The site on this target, an Activator of Hsp90 ATPase homologue 1/2-like C-terminal domain-containing protein, poses a problem of mixed chemistry. Its largely helical surface sets tryptophan, methionine and valine beside glutamates and arginines, so a binder must cover greasy side chains while accommodating charged ones.

Target sequence: MARNSGTAGNSGAAGYVPSVSEDAVRKATGRGWSEWFVLLDGAGATEWTHAEMARWLKGEQGASAWWSQMVTVEYERARGLRQVHEKADGFAASASKTLPVAVEELHGWWAEAGRRRRWLAAKGITVRKSTAPKSVRMTWSDGSSVNATFFAKGEGKSQVTVDHEKLADAEAVARMKAEWKEALGRLAELVAGGGKGRAARRAAG

Starting binder, a nanobody: QVQLVESGGGLVQAGGSLRLSCAASGSISGIYYTGWYRQAPGKQRELVAAIFSGGYIGYADSVKGRFTLSRDNAKNTVYLQMNSLKPEDTAVYYCNVLTLNSYWGQGTQVTVSS

A model of the two together, with the target as the first chain:
């Protein structure tokens, strides 16, 4: 095949055509594709996983579950993101918690190994990437992926969402959901006991 | 070279069931979703069910509760179980694997008689 890829074809995003018409997405969601992509670009979505993108679209932008997935897919295609093997096992556990701490400090509790060990007992964790104060991405000892994302919630509050992906089976999902709930509870206790008092009431000094 | 082969279409009375299959003849990488579209005469093609690469399974409102999509990874096959069929489900059903370059089957006719 004299595949003249330089002549035709899909040279990344330049050849992108949406799989669903502009009219259909606008009718269903109130926005066209370019409008959705501008919003996602502005939010920094190229750094997110599929699950993080879809959750943001549903939770922050009010899209339905179905359209959150569709907009995510079209954005990934338009921006050449997430290529991949079809080896997504379909097993994932997620957890969220809002804590009375600024987002920068919450990120530190996840990113710094010494602080992390005070609330997370798991061993054999590798931090793959840490983007302060937005995310920490880790590889778990069994090779599964943990993606923590952080959002400021105003008034010295912030939220972490954990997506633990590539788990082996449904039993692992149930186990990890329970373990994350318990671990996030311990983190909340540490933050409440220390962060507030240390917020240093030295206004008089 | 990958081909998608649909089977399981046919004629059924309203209220009946059919099970569609879509088998891939090779390996496809970069999948965003695998799903089923349908196209009735004179209508635009519509996506009715999809499994997204993250495991989310979704359905169009018109089929939700009646259709079930499943996957057998060992056989490289997806299935669409269609229950409580209605005459408005009459269409050609197409298997679709969405990558940067979509793959399509040739379609299988489903006809639901009243």
């Amino acid at each position: 095949m004299a595949r003249n890829s330089g002549t035709a074809g899909n040279s990344g995003a330049a050849g992108y055509v949406p799989s669903v018409s502009e009219d259909a997405v606008r009718k269903a969601t109130g926005r066209g594709w370019s409008e959705w992509f501008v919003l996602l670009d502005g939010a920094g979505a190229t750094e997110w996983t599929h699950a993080e993108m879809a959750r943001w679209l549903k939770g922050e932008q009010g899209a339905s579950a179905w359209w959150s997935q569709m907009v995510t897919v079209e954005y990934e295609r338009a921006r050449g993101l997430r290529q991949v093997h079809e080896k997504a096992d379909g097993f994932a556990a997620s957890a969220s918690k809002t804590l009375p701490v600024a987002v920068e400090e919450l990120h530190g509790w996840w990113a710094e190994a010494g602080r992390r060990r005070r609330w997370l007992a798991a061993k054999g964790i590798t931090v793959r990437k840490s983007t302060a104060p937005k995310s920490v991405r880790m590889t778990w000892s069994d090779g599964s992926s943990v993606n923590a994302t952080f959002f400021a919630k105003g008034e010295g509050k912030s939220q972490v969402t954990v997506d633990h992906e590539k788990l082996a089976d449904a039993e692992a999902v149930a186990r990890m959901k329970a373990e994350w709930k318990e671990a996030l509870g311990r983190l909340a206790e540490l933050v409440a006991g220390g962060g507030k008092g240390r917020a240093a009431r030295r206004a008089a000094g | 070279q990958v081909q998608l082969v649909e089977s399981g279409g046919g004629l059924v009375q309203a209220g009946g069931s059919l099970r569609l299959s879509c088998a891939a003849s090779g390996s496809i990488s970069g999948i965003y979703y695998t799903g089923w579209y349908r196209q009735a005469p004179g209508k635009q093609r519509e996506l009715v069910a999809a499994i997204f690469s993250g495991g989310y399974i979704g359905y169009a409102d018109s089929v939700k509760g009646r259709f079930t999509l499943s996957r057998d990874n060992a056989k490289n096959t997806v299935y669409l179980q269609m229950n409580s069929l209605k005459p408005e489900d009459t269409a050609v059903y197409y298997c679709n694997v969405l990558t940067l370059n979509s793959y399509w089957g040739q379609g299988t006719q489903v006809t639901v008689s009243s």

All structures and binding effects here are computed predictions; none is measured. Numbering is sequential along each chain, without an antibody scheme. Each mutant is built on the running best, initially the starting design, and its mutations are kept only if it does better.

## Mutant 1

Y32M and L98I alter the binder's CDR1 and CDR3 loops. Tyr32 packs against target Val73, Glu76 and Arg77 and hydrogen-bonds to the Leu81 backbone, while Leu98 rests on Arg77. The pair is predicted to leave a far poorer binder. No reliable pose emerges, so losing the ring and hydroxyl is only a possible cause.

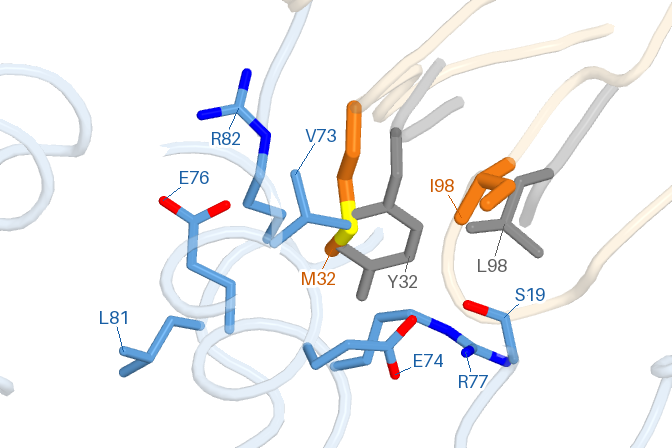
Y32M and L98I near target Val73, Glu76 and Arg77, with old side chains gray, new ones orange and target residues blue. These views use one predicted model apiece and draw its polar contacts as dashes; the description keeps to bonds found in a majority of the models.

## Mutant 2

F52M and Y56L replace two CDR2 rings. Phe52 covers target Trp66, Gln69, Met70 and Val73; Tyr56 covers Ala65, Trp66 and Gln69. Following these mutations, the modelled complex is less stable. Met52 loses Val73 and Leu56 loses Gln69, suggesting that aliphatic chains cover this helix less completely.

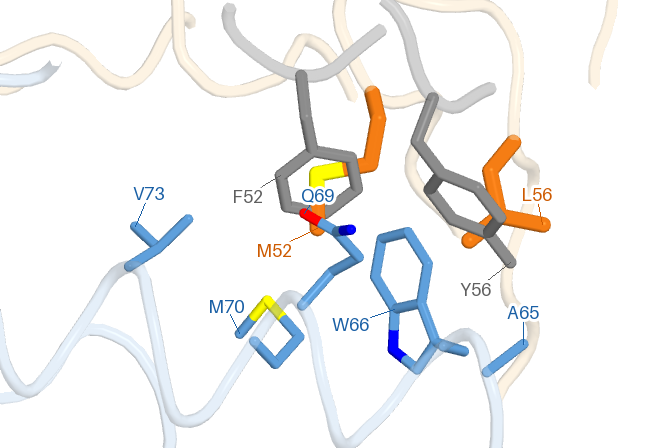
F52M and Y56L beside target Ala65, Trp66, Gln69, Met70 and Val73.

## Mutant 3

Y32V shortens the binder residue spanning target Val73, Glu76 and Arg77, and L98D puts an acid where leucine meets Arg77. The binder's predicted hold is much weaker. The model finds no convincing placement; both mutations remove packing surface, which a nearby opposite charge may not repay.

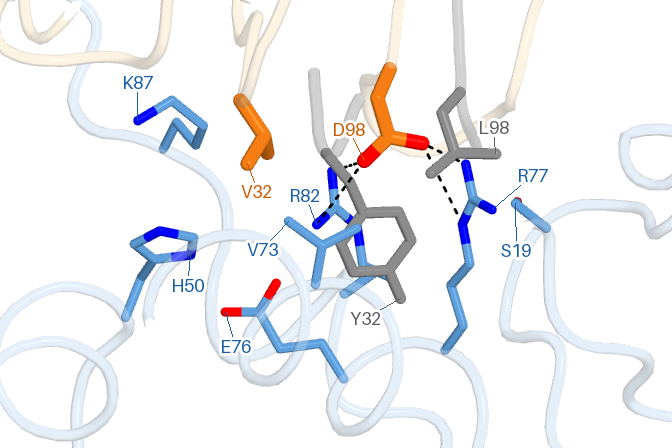
Y32V and L98D near target Val73, Glu76 and Arg77.

## Mutant 4

Y59F removes a hydroxyl from a CDR2 residue grazing target Trp66, and S102Q lengthens a CDR3 residue with no steady contact. Computationally, this mutant binds more favorably than the running best, and it takes over. Phe59 still grazes Trp66, Gln102 brushes target Ser19, and binder Leu98 now packs on Ser19. These modest changes do not clearly explain the gain.

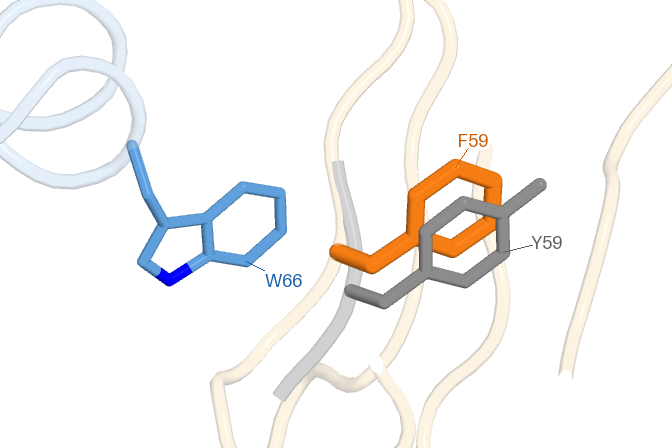
Y59F beside target Trp66.

## Mutant 5

L98Q and L100V change two CDR3 leucines. Leu98 packs on target Ser19 and Arg77; Leu100 packs on Gln83 and hydrogen-bonds through its backbone to Arg77. Set against the running best, this is a far weaker predicted binder. Gln98 keeps only Arg77, and Val100 hardly reaches it, so the loop probably sits less snugly.

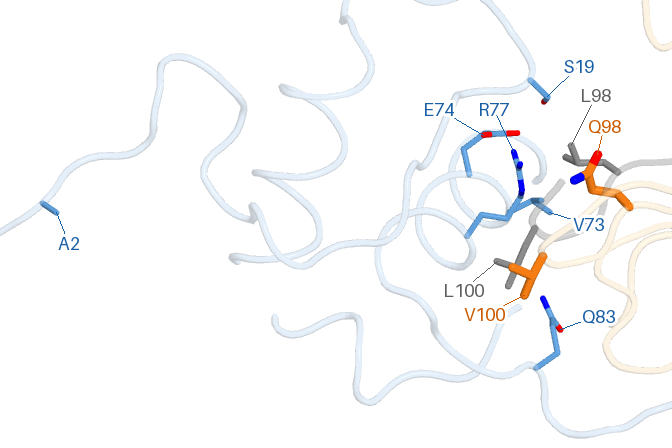
L98Q and L100V near target Ser19, Arg77 and Gln83.

## Mutant 6

I31L and F59I alter binder residues that only skim target Arg82 and Trp66, respectively. The prediction is weakened binding. The pose shifts: Leu31 grazes target Glu86, Ile59 has no steady contact, and framework Leu47 leaves target Met70. Peripheral residues may help position the binder.

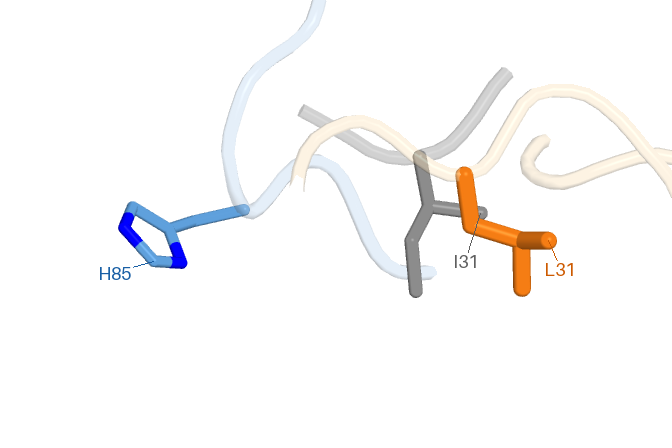
I31L near target His85.

## Mutant 7

S53Y and G54N enlarge neighbors in CDR2. Ser53 hydrogen-bonds to target Arg82, while Gly54 has no stable partner. Together they are predicted to give a better binder, the new running best. Tyr53 packs against target His50, Glu76 and Arg82 and hydrogen-bonds to Glu76, while Asn54 meets His50. The pair probably extends the interface with groups suited to this polar patch.

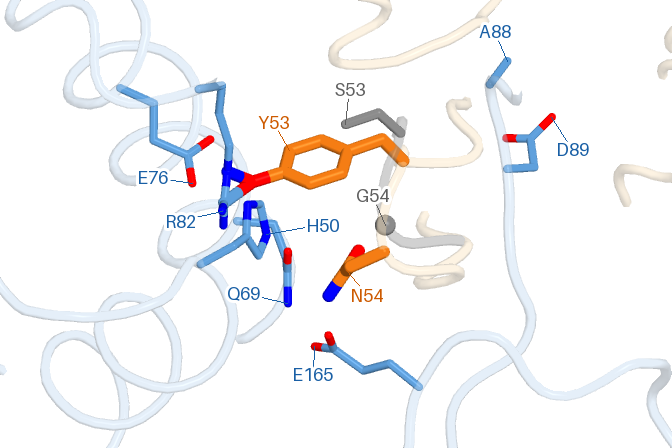
S53Y and G54N near target His50, Gln69, Glu76 and Arg82.

## Mutant 8

F52Y adds a hydroxyl to the binder ring covering target Trp66, Gln69, Met70 and Val73, and G58L adds bulk where glycine skims Trp66. The computed complex is much less stable. In a shifted pose, Leu58 reaches Ala65 and Trp66, but Tyr52 loses Trp66 and Met70. Either addition could crowd this hydrophobic patch.

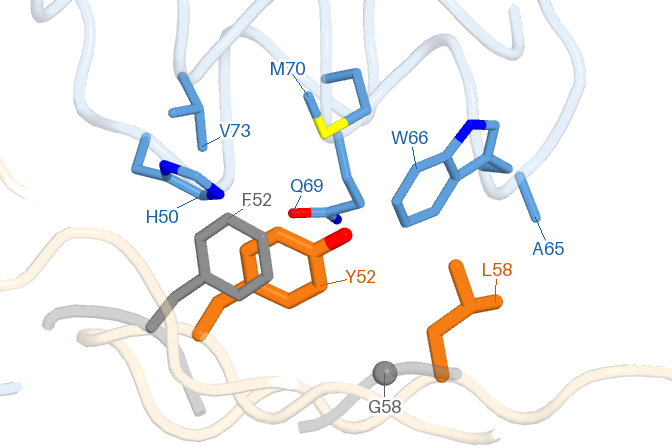
F52Y and G58L beside target Ala65, Trp66, Gln69, Met70 and Val73.

## Mutant 9

I31E charges a binder position currently without steady contact, and F52L removes the same ring from target Trp66, Gln69, Met70 and Val73. The modelled hold is far weaker. Glu31 finds no partner, Leu52 loses Trp66 and Met70, and binder Tyr53 leaves target Glu76. Every replacement for Phe52 has shed contacts, suggesting that its particular shape matters.

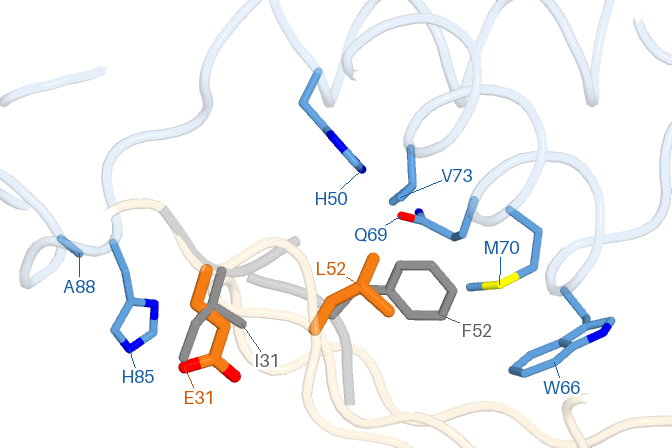
F52L and I31E with target Trp66, Gln69, Met70 and Val73.

## Mutant 10

L98Y and T99D change CDR3, where Leu98 touches target Ser19 and Arg77 and the Thr99 backbone hydrogen-bonds to Arg77. Computationally, the mutant binds much less favorably than the running best. With no trustworthy pose, disruption of the loop around Arg77 remains a guess.

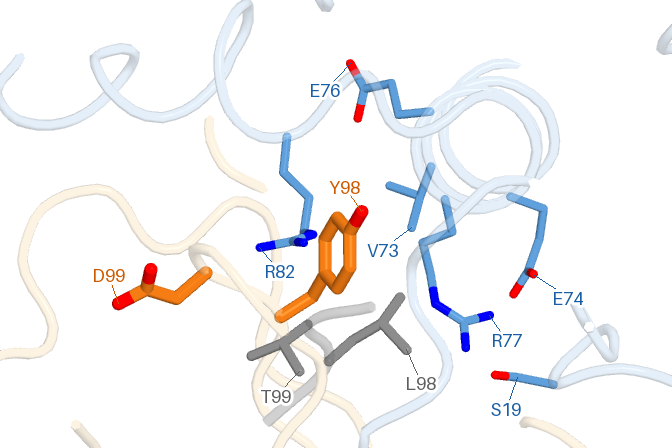
L98Y and T99D near target Ser19, Glu74 and Arg77.

## Mutant 11

Y53L removes the binder ring contacting target His50, Glu76 and Arg82, and L98K puts a positive charge at the contact with Ser19 and Arg77. This is a much weaker predicted binder. The pose moves, and Leu53 trades its partners for target Ala88. Lys98 hydrogen-bonds to Ser19 and forms a salt bridge with target Glu74, but lies near Arg77. Repulsion and the lost CDR2 contacts may outweigh those gains.

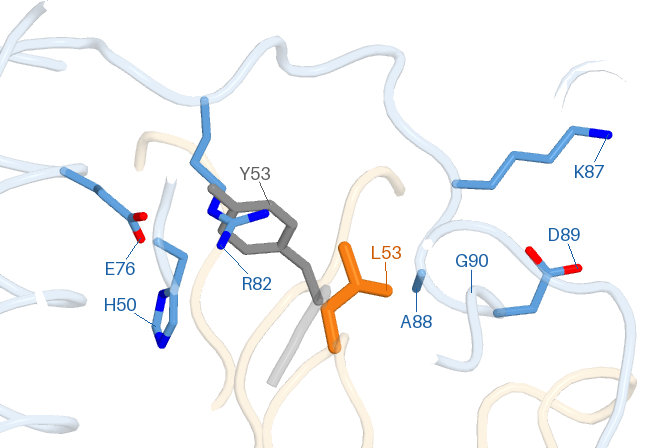
Y53L near target His50, Glu76, Arg82 and Ala88.

## Mutant 12

I28Y changes a CDR1 residue with no steady contact, and L98E places a negative charge at the contact with target Ser19 and Arg77. Predicted binding is greatly weakened. Tyr28 finds no partner and the pose shifts. Glu98 forms a salt bridge with Arg77 but sits near target Glu74, mirroring lysine: either charge here apparently meets a repelling neighbor.

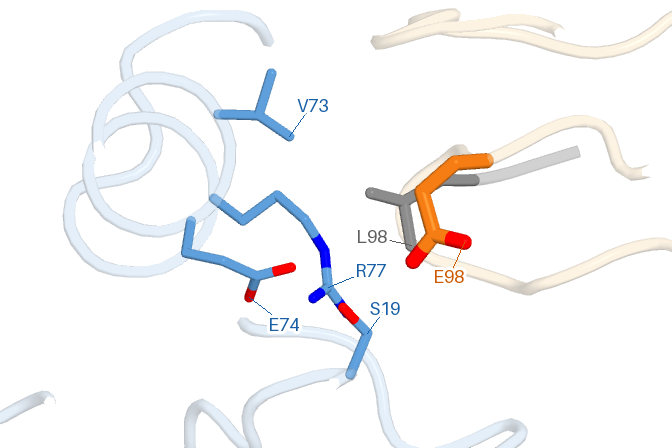
L98E with target Ser19, Val73, Glu74 and Arg77.

## Mutant 13

Y33I and T34M alter CDR1. Tyr33 hydrogen-bonds to target Ser19 and packs on Met70 and Val73; Thr34 makes no lasting contact. The pair is predicted to leave a better binder and becomes the running best. Ile33 keeps Met70 and Val73 without the hydrogen bond, Met34 stays off the target, and binder Gln102 packs on Ser19. A compact hydrophobe may suffice at 33, though Met34 could contribute indirectly.

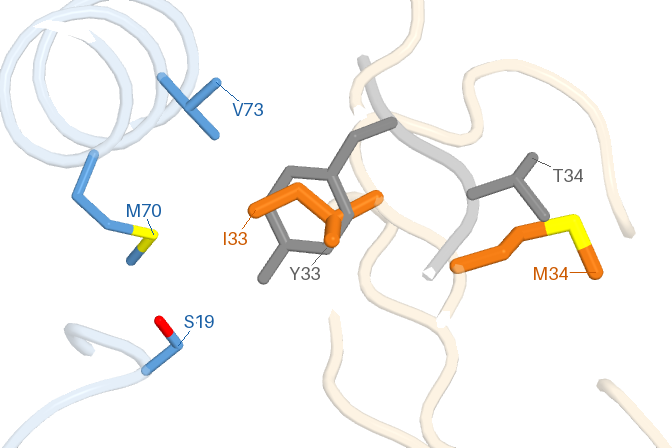
Y33I and T34M with target Ser19, Met70 and Val73.

## Mutant 14

I31Q changes a binder residue whose backbone now hydrogen-bonds to target Arg82, and G58Y places a ring where glycine grazes Trp66. The predicted complex is far less stable. No dependable pose results, but both bulky replacements for Gly58 appear in poor mutants, hinting at limited room.

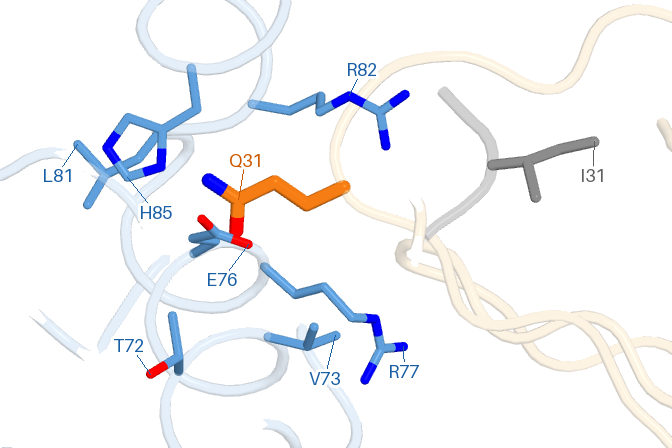
I31Q, laid onto the earlier design's pose, near target Glu76, Arg82 and His85.

## Mutant 15

Y53S and Q102S restore the binder's original serines. Tyr53 packs on target His50, Glu76 and Arg82, hydrogen-bonding to His50 and Glu76; Gln102 rests on Ser19. The computed hold is much weaker. The pose is uncertain, but serine is presumably too short to preserve these contacts.

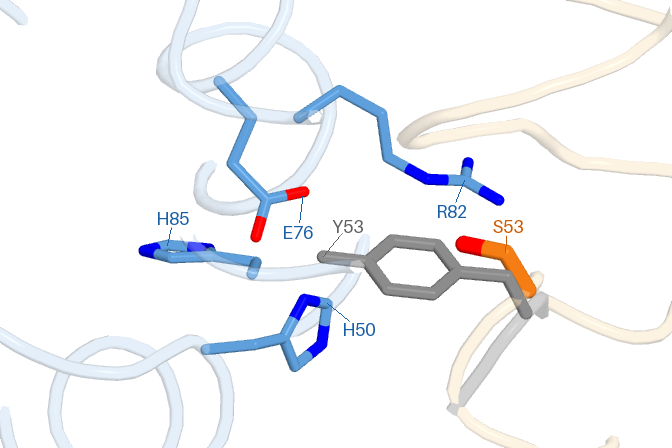
Y53S, laid onto the earlier design's pose, near target His50, Glu76 and Arg82.

## Mutant 16

Y32H and Y56H shrink two binder rings. Tyr32 covers target Val73, Glu76, Arg77 and Arg82; Tyr56 covers Ala65, Trp66 and Gln69 and hydrogen-bonds to the Trp66 backbone. Computationally, this mutant binds far less favorably. It cannot be placed with confidence, and histidine may lack the surface and reach of tyrosine.

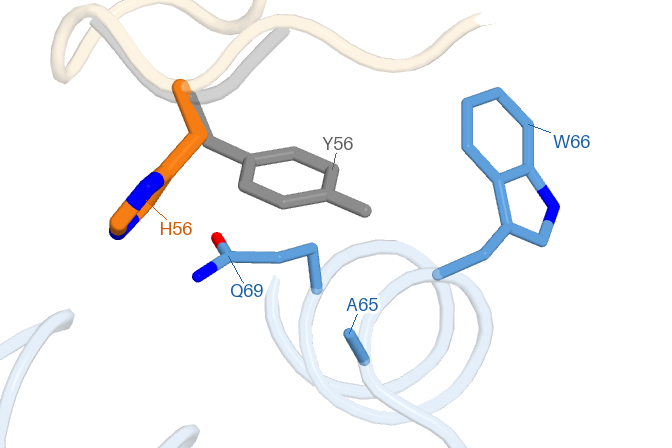
Y56H, laid onto the earlier design's pose, beside target Ala65, Trp66 and Gln69.

## Mutant 17

N54D charges the binder amide that hydrogen-bonds to target His50 and Gln69, and Q102N shortens the one resting on Ser19. Set against the running best, this is a far weaker predicted binder. No credible pose emerges; losing a hydrogen-bond donor at 54 or reach at 102 could be responsible.

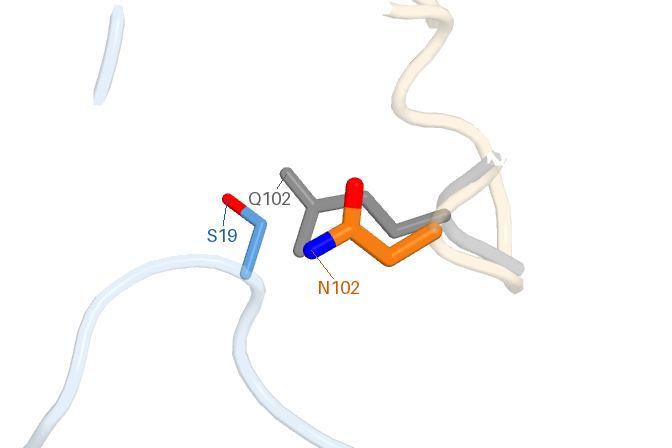
Q102N, laid onto the earlier design's pose, near target Ser19.

## What the target asks of a binder

The overall best is mutant 13, which carries Y33I, T34M, S53Y, G54N, Y59F and S102Q. It is predicted to bind far better than the starting design, with a confidently modelled interface.

Final sequence: QVQLVESGGGLVQAGGSLRLSCAASGSISGIYIMGWYRQAPGKQRELVAAIFYNGYIGFADSVKGRFTLSRDNAKNTVYLQMNSLKPEDTAVYYCNVLTLNQYWGQGTQVTVSS

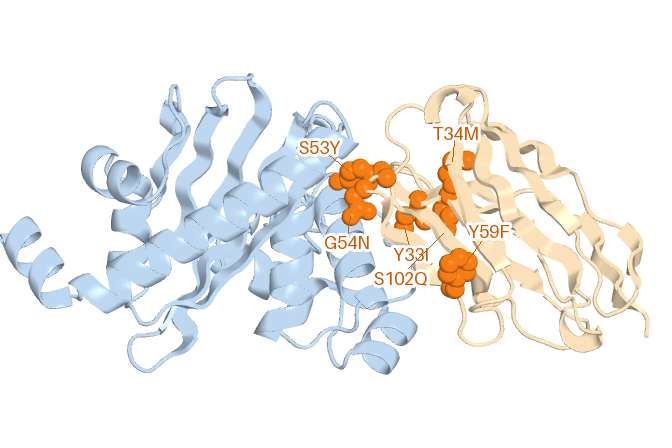
The final complex, with the target pale blue, the binder pale orange and side chains that differ from the start as orange spheres.

Because mutations came in pairs, individual preferences are inferences. Over the target's hydrophobic patch of Trp66, Met70 and Val73, the predictions favor binder Phe52 and Tyr56 with compact Ile33, supported by Leu47 and Ala50. On the polar side, they favor large neutral rings: Tyr32 across target Glu76, Arg77 and Arg82, and Tyr53 hydrogen-bonding to His50 and Glu76. Beside Tyr53, a neutral amide at 54 suits target His50 and Gln69.

In CDR3, the predictions favor Leu98 against target Ser19 and Arg77, backbone hydrogen bonds from Thr99 and Leu100 to Arg77, and a glutamine at 102 long enough to reach Ser19. They disfavor shrinking the rings at binder positions 32, 52, 53 and 56, adding bulk at 58, and replacing Ile31 or Leu98. In particular, a charge at 98 can gain a salt bridge with target Glu74 or Arg77, but it then sits close to a like charge on the other.